# Fitting a minibinder to a peptidylprolyl isomerase

How do you grip a surface where greasy side chains sit among charges and exposed backbone? The hydrophobic parts reward burial, but every polar group you cover needs a partner to replace water. That is the problem at this site on a peptidylprolyl isomerase from Chlamydomonadales.

Our target: MALLQTRSVVARCSTAARRAAPARLLSVRTYAADGLTTSKSGLQWKDVEEGTGPAPAKGSTIRCHYNGRLTNGTVFDSSYQRGRPLSFQIGVGQVIKGWDMGILGAEDIPPMKEGGKRLLVIPPELGYGARGAGGVIPPNATLEFDVELLGRK

Our starting binder, 88 residues long: MSEKIRRLEKKHFKILKEKAKEFGIEVLEAYLYLFDENSLVLIAIVEFEGAEMPLYNVLNKKEQEEEVFKKKARKIFKEAKEERLAKR

Here is the predicted structure of the unmutated complex.
């Protein structure tokens, strides 16, 4: 899967996503993606593919596919593997705060558009915090998500 | 569905749904996910107050036995409800 194009102006160039990924010839940093933007809240984001549809409105019900990973690269969940996207209201606290901010947008984070794909790197205070989740997400975990915004429900 | 993930068996799924209802939670789907070499994770996709959300819980071998699983399920949904109330 081609994860990221480093050219900001071509984030809207949809055809690049179907081409073969560039060769990875450099030292591999498998736990952090190049080209991340860090917001004031510490949420990092990077558009992998800019959507062509509308941005979601706060409070609307949207559908997303995702991969969730720990910083060691371990996938803890994938809606793609389950074969069903997640449906939820955006911007009202039904999901972790990093998703609300990373999908709906914030002062320094543009909203996703329908059809878009975004990498989110979510610090623990915007994720599951010191408590973690179910023994799967450890305390104070930074989470990485590949998020695909499919549209409204 | 990959070989790392499979649907929860019918018997356990029924138990999960029954225990979730005690807390006002609807279980839509449930899966066992081979998280790493030694960890099995129960992923429950639930609907709670109009939101679909995943719940993740490590499930060891003892916890797959029926009576232990019932206790585990009750704990999972008690904690999920308590966290939801804390957000209000």
């Amino acid at each position: 899967m081609a994860l990221l194009q480093t050219r900001s102006v071509v984030a809207r160039c949809s055809t690049a996503a179907r081409r073969a990924a560039p060769a990875r010839l450099l030292s591999v940093r498998t736990y952090a993606a190049d080209g991340l933007t860090t917001s004031k809240s510490g949420l990092q984001w990077k558009d992998v593919e800019e959507g062509t549809g509308p941005a979601p409105a706060k409070g609307s019900t949207i559908r997303c596919h995702y991969n969730g990973r720990l910083t060691n690269g371990t996938v803890f969940d994938s809606s793609y593997q389950r074969g069903r996207p997640l449906s939820f209201q955006i911007g009202v606290g039904q999901v972790i705060k990093g998703w609300d901010m990373g999908i709906l947008g914030a002062e320094d984070i543009p909203p996703m558009k329908e059809g878009g794909k975004r990498l989110l790197v979510i610090p623990p205070e915007l994720g599951y915090g010191a408590r973690g989740a179910g023994g799967v997400i450890p305390p104070n975990a930074t989470l990485e998500f590949d998020v695909e915004l499919l549209g409204r429900k | 569905m990959s070989e790392k993930i499979r649907r929860l068996e019918k018997k356990h799924f029924k138990i999960l749904k029954e225990k979730a209802k005690e807390f006002g939670i609807e279980v839509l789907e449930a899966y066992l996910y081979l998280f790493d070499e030694n960890s099995l994770v129960l992923i429950a996709i639930v609907e709670f107050e109009g939101a679909e959300m995943p719940l993740y819980n490590v499930l060891n071998k003892k916890e797959q036995e029926e009576e232990v699983f019932k206790k585990k399920a009750r704990k999972i949904f008690k904690e999920a409800k308590e966290e939801r109330l804390a957000k209000r």

Every structure and binding call here comes from prediction, not measurement. Each candidate makes swaps in the best binder so far, the incumbent.

## 1. Y33W, A51D, E52D

If I had to sum up the prediction for these swaps in a word, it'd be worse, and by a lot. In the starting binder's strands, Tyr33 lies against target Val75 and Phe76, and Ala51 meets target Gln94. Binder Glu52 forms a salt bridge with target Arg84 and hydrogen-bonds to target Ser87. A shorter aspartate might miss the arginine, or tryptophan might crowd its neighbours, but the candidate has no reliable placement to inspect.

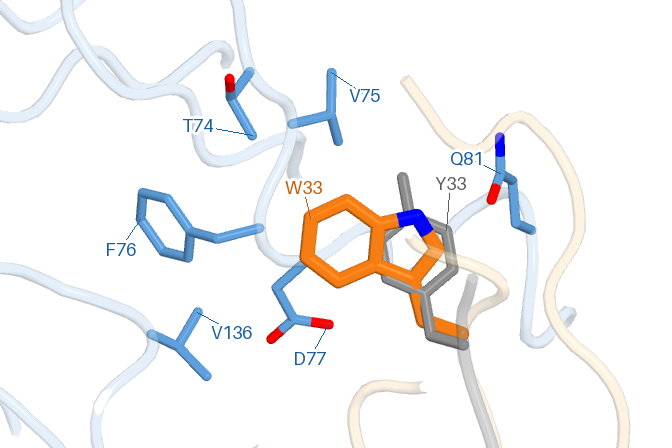
Y33W near target Val75, Phe76 and Asp77, with the old side chain gray, the new one orange and target residues blue. Only one of the repeated predictions is pictured each time, with dashes for its possible hydrogen bonds; only those that persist from model to model count as bonds in the text.

## 2. A51G, M53Q, K87R

Variant A51G/M53Q/K87R, modelled against the target: a large gain in affinity. In the binder's second helix, Lys87 only grazes the target, whereas arginine hydrogen-bonds to the backbone of target Gly93, perhaps thanks to its longer reach. Gly51 and Gln53, on the binder's third strand, make little contact, but binder Glu49 gains a backbone hydrogen bond to target Gln94. We can't divide the credit, and all three swaps carry forward.

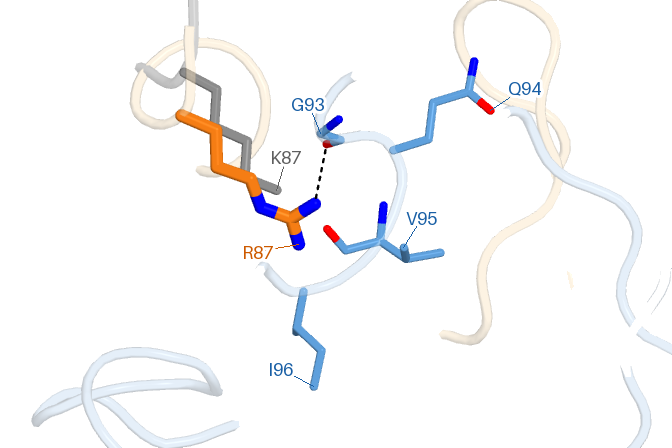
K87R beside target Gly93, Gln94 and Val95.

## 3. E29K, Y56W, R87Q

Next to the incumbent, this variant is predicted to bind far worse. No dependable complex emerges. On the binder's first strand, Glu29 pairs with target Arg84, so lysine could turn attraction into repulsion. But the swaps also enlarge binder Tyr56 beside target Phe76 and remove the arginine that reaches target Gly93, so the cause stays open.

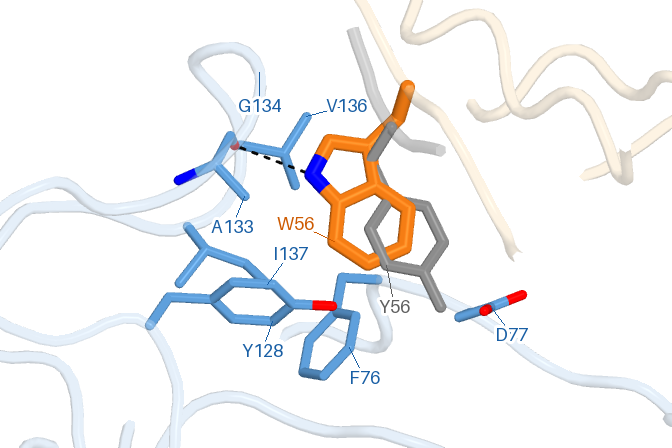
Y56W among target Phe76, Asp77, Tyr128 and Val136.

## 4. E52F, Q53V, R87P

My word for this trio's predicted binding is worse, by a wide margin. Binder Phe52 keeps the backbone pairing with target Ser87 but has no charge to offer target Arg84. Binder Val53 meets target Gln94, while Pro87, a poor helix former, lets go of target Gly93. The binder shifts, plausibly because it loses polar anchors.

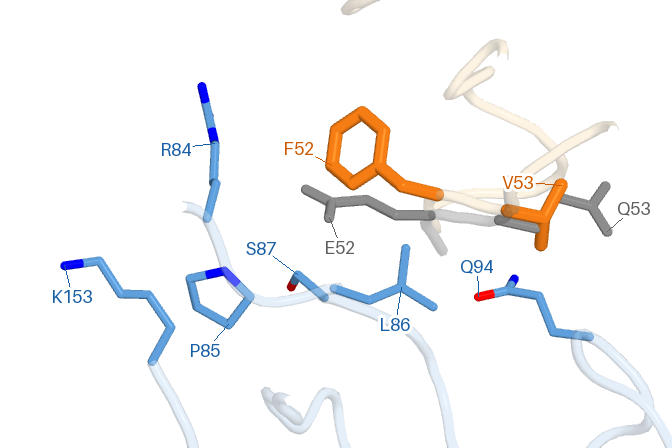
E52F and Q53V near target Arg84, Leu86, Ser87 and Gln94.

## 5. R84M

Variant R84M, assessed against the target: a gain in predicted affinity. The binder's own Arg84, in its second helix, rests on target Gln94; methionine makes no lasting contact. Meanwhile, binder Arg87 settles against target Val95. Perhaps removing a nearby positive charge helps it do so. This lone swap earns the credit, and we keep it.

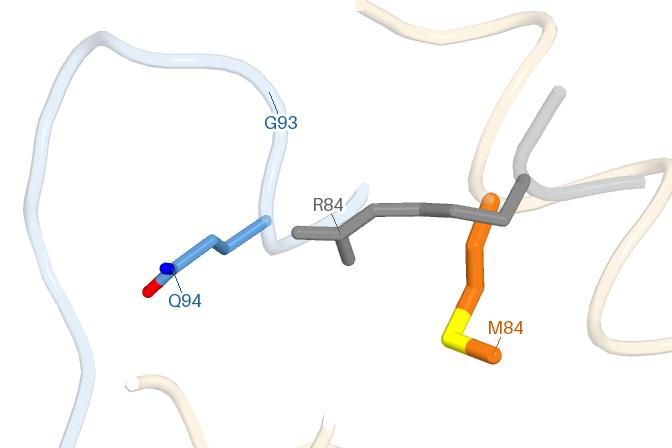
The binder's R84M swap near target Gly93 and Gln94.

## 6. N57Q

Next to the incumbent, the N57Q variant is expected to bind about equally well. Asn57, on the binder's third strand, skims target Gly134; the longer glutamine reaches it and hydrogen-bonds to its backbone. Why no benefit? Possibly the new bond merely replaces one with water. The incumbent stays.

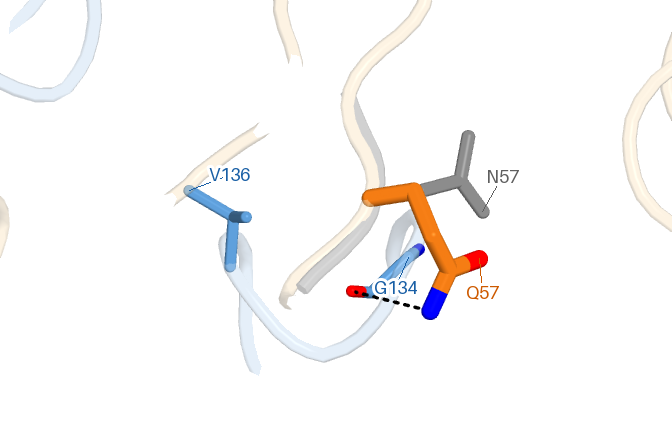
N57Q beside target Gly134 and Val136.

## 7. I5L, Y56W

Summed up in a word, the prediction for I5L with Y56W is better. In the binder's opening loop, Leu5 keeps isoleucine's contact with target Arg82 and adds Gln81. Binder Trp56 retains tyrosine's packing and its hydrogen bond to target Asp77, while the larger ring reaches target Tyr128 and Ile137. Broader packing may outweigh the loss of the salt bridge from binder Glu29. Both swaps stay, suggesting that tryptophan alone doesn't explain candidate 3.

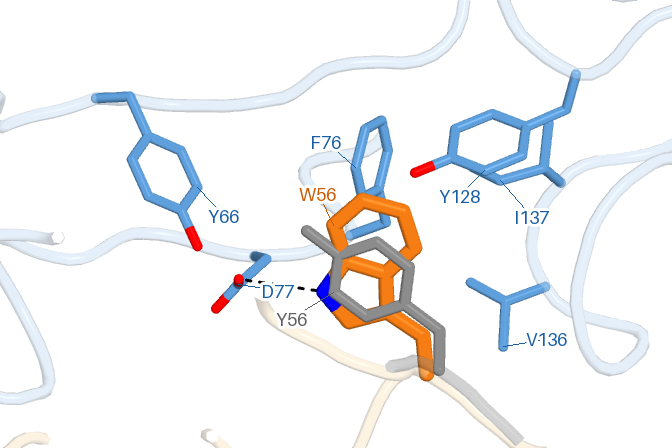
Y56W with target Phe76, Asp77, Tyr128 and Ile137.

## 8. E3L, Y31F, W56Y

Variant E3L/Y31F/W56Y, set against the target: a computed gain in affinity. Glu3, in the binder's opening loop, has no stable partner. Leucine there nestles against target Val75, Phe76, Asp77 and Gln81, with a backbone hydrogen bond to the last. A hydrophobic patch bordering an aspartate plausibly prefers leucine to another acid.

Binder Phe31 rests on target Arg82 just as tyrosine does, and the restored Tyr56 gives up tryptophan's extra reach. The contacts point toward Leu3 without isolating it. All three swaps carry forward.

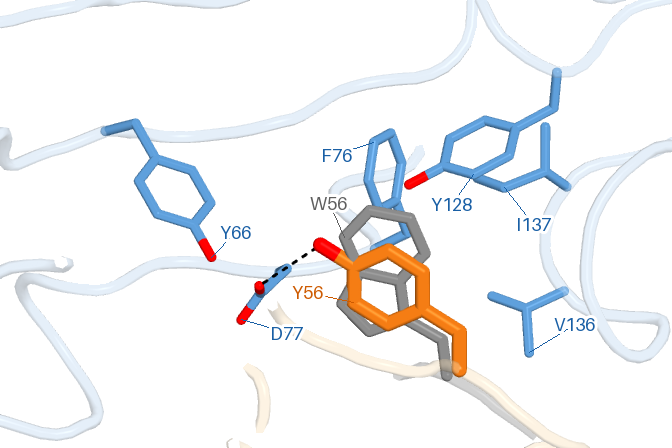
W56Y among target Phe76, Asp77, Tyr128 and Val136.

## 9. F35N, E52P

Beside the incumbent, this variant binds far worse in the prediction. Binder Phe35, on the first strand, only brushes target Gly135, and asparagine holds nothing. Binder Pro52 loses both the salt bridge to target Arg84 and the hydrogen bonds to target Ser87. Proline has neither a charge nor a backbone NH, which may explain why the binder moves.

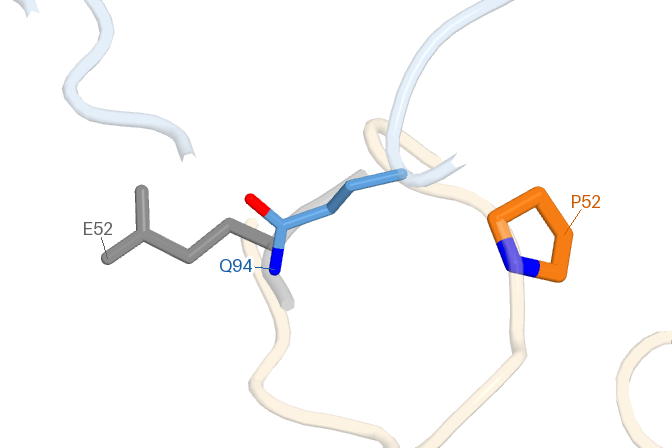
E52P near target Gln94, with the old binder laid onto the new pose.

## 10. L3I, Q53N

One word for the predicted effect of L3I with Q53N? Neutral. Binder Ile3 still touches target Val75 and Asp77 and bonds to Gln81, though it covers less than leucine. Binder Asn53, like glutamine, hydrogen-bonds to the backbone of target Gln94. Similar chemistry seems to suffice, even though binder Arg87 loses its bond to target Gly93. We keep the incumbent.

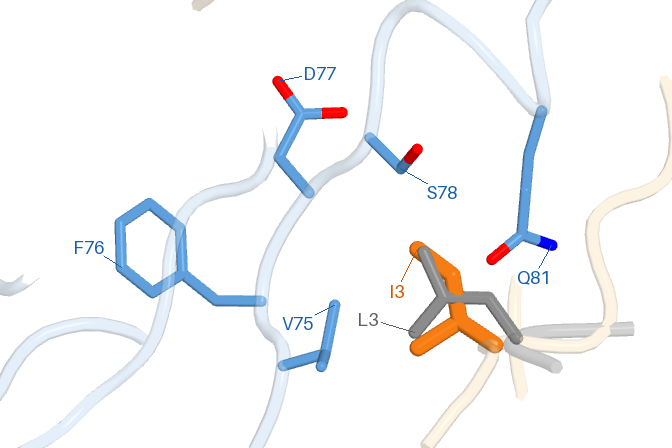
L3I near target Val75, Asp77 and Gln81, with the old binder overlaid on the new pose.

## 11. E29Q, F48Q, E52I

Variant E29Q/F48Q/E52I, modelled against the target: a large loss in affinity. It cannot be placed with confidence. In the incumbent, second-strand Phe48 hardly meets the target, but Glu29 and Glu52 both pair with target Arg84. Neutralizing both acids is my leading suspect.

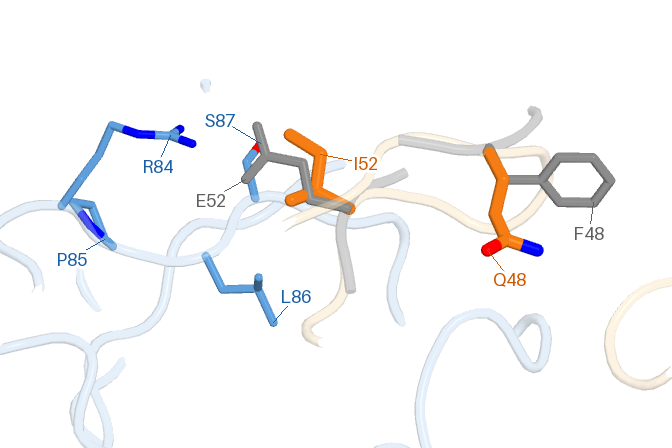
E52I and F48Q with target Arg84, Leu86 and Ser87, the variant laid onto the earlier design's pose.

## 12. F31M, F35Y, P54N

Compared with the incumbent, this variant is expected to bind far worse. With no trustworthy new arrangement, we have only the old contacts: binder Phe31 on target Arg82, binder Pro54 on target Leu86, and binder Phe35 at the fringe. Replacing two rigid rings with flexible side chains may loosen the packing, though no swap is tested alone.

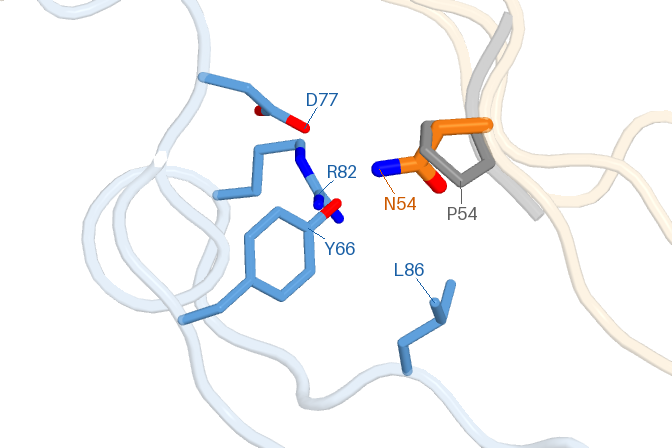
P54N near target Arg82 and Leu86, the variant overlaid on the earlier design's pose.

## 13. L3E, K75R, R87K

If I had to give this prediction one word, it'd be worse. Glutamate at binder position 3 forfeits leucine's contacts, and binder Lys87 loses the hydrogen bond to target Gly93. Position 75, in the binder's second helix, has no steady partner either way. The two reversions support, without proving, the value of Leu3 and Arg87.

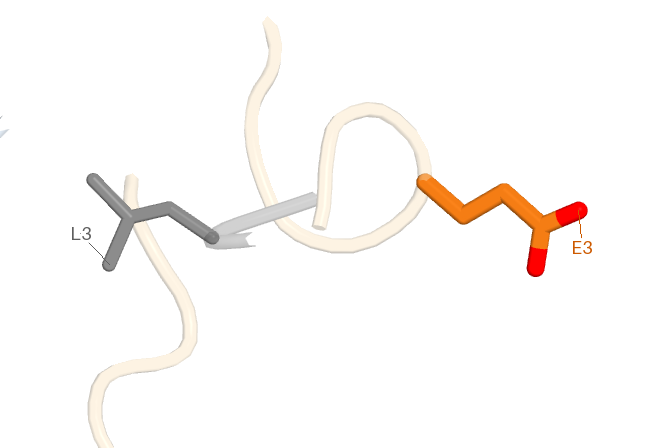
L3E, with the old binder laid onto the new pose and no target residue close enough to draw.

## 14. L3E, E52P, Q53I

Variant L3E/E52P/Q53I, judged against the target: a steep loss in predicted affinity. No convincing binding mode appears. The swaps remove the leucine covering target Val75, the acid facing target Arg84 and the glutamine bonded to target Gln94. Every candidate replacing binder Glu52 fares far worse, which implicates that position, although other swaps always come along.

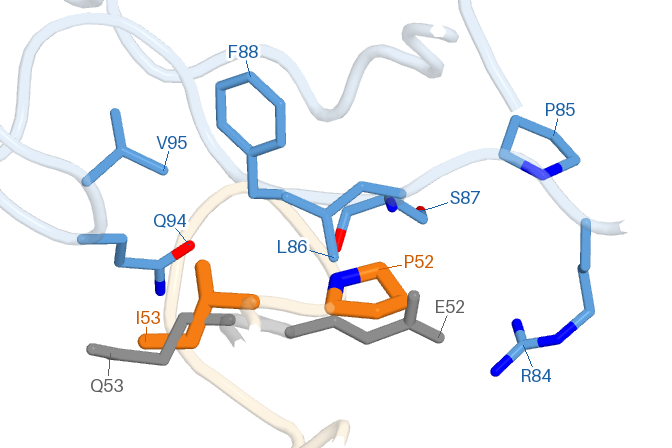
E52P and Q53I near target Arg84, Ser87 and Gln94, the variant laid onto the earlier design's pose.

## 15. S2V, K4Q, R88Q

Next to the incumbent, this variant is predicted to bind worse. Binder Ser2 and Lys4 graze target Gln81, and their replacements find no lasting contact. The binder's last residue skims target Val92 either way. Yet the binder shifts: its Leu3 stops packing against target Gln81, and its Leu5 leaves target Gln81 and Arg82. The swapped residues' faint contacts don't explain that movement.

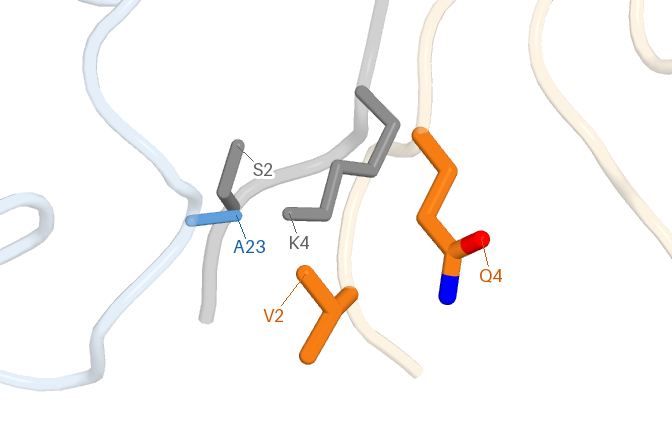
S2V and K4Q with target Ala23, the old binder overlaid on the new pose.

## What this target wants

The best design is candidate 8, predicted to bind far better than the start, with a confidently modelled interface. It carries E3L, I5L, Y31F, A51G, M53Q, R84M and K87R.

Its sequence: MSLKLRRLEKKHFKILKEKAKEFGIEVLEAFLYLFDENSLVLIAIVEFEGGEQPLYNVLNKKEQEEEVFKKKARKIFKEAKEEMLARR

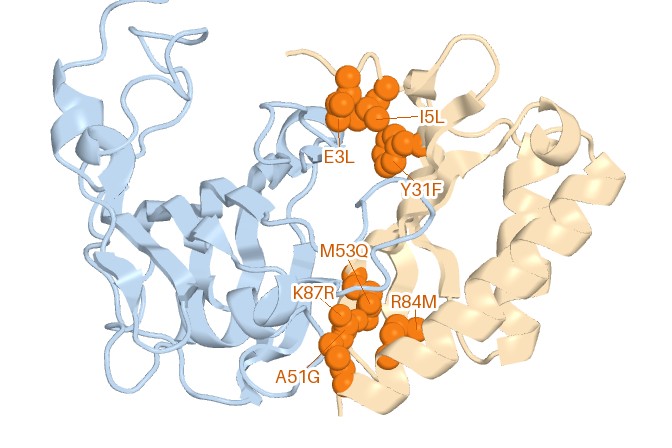
The final complex, target pale blue and binder pale orange, with side chains that differ from the start as orange spheres.

The predictions favor a binder anchored along its third strand. There, Glu52 offers a charge to target Arg84 and backbone pairing to target Ser87, Pro54 covers target Leu86, and Val58 pairs with the backbone of target Gly134. Binder position 56 suits an aromatic hydrogen-bond donor, tyrosine or tryptophan, facing target Phe76 and Asp77.

Around that strand, they favor leucine or isoleucine at binder position 3 over target Val75, binder Leu5 and Phe31 against target Arg82, and binder Arg87 reaching target Gly93, with methionine nearby at 84.

They argue against replacing binder Glu52 or putting an acid at position 3, and suggest caution with binder Glu29, Pro54 and the chain ends. Since most swaps come in groups, treat these preferences as inferences.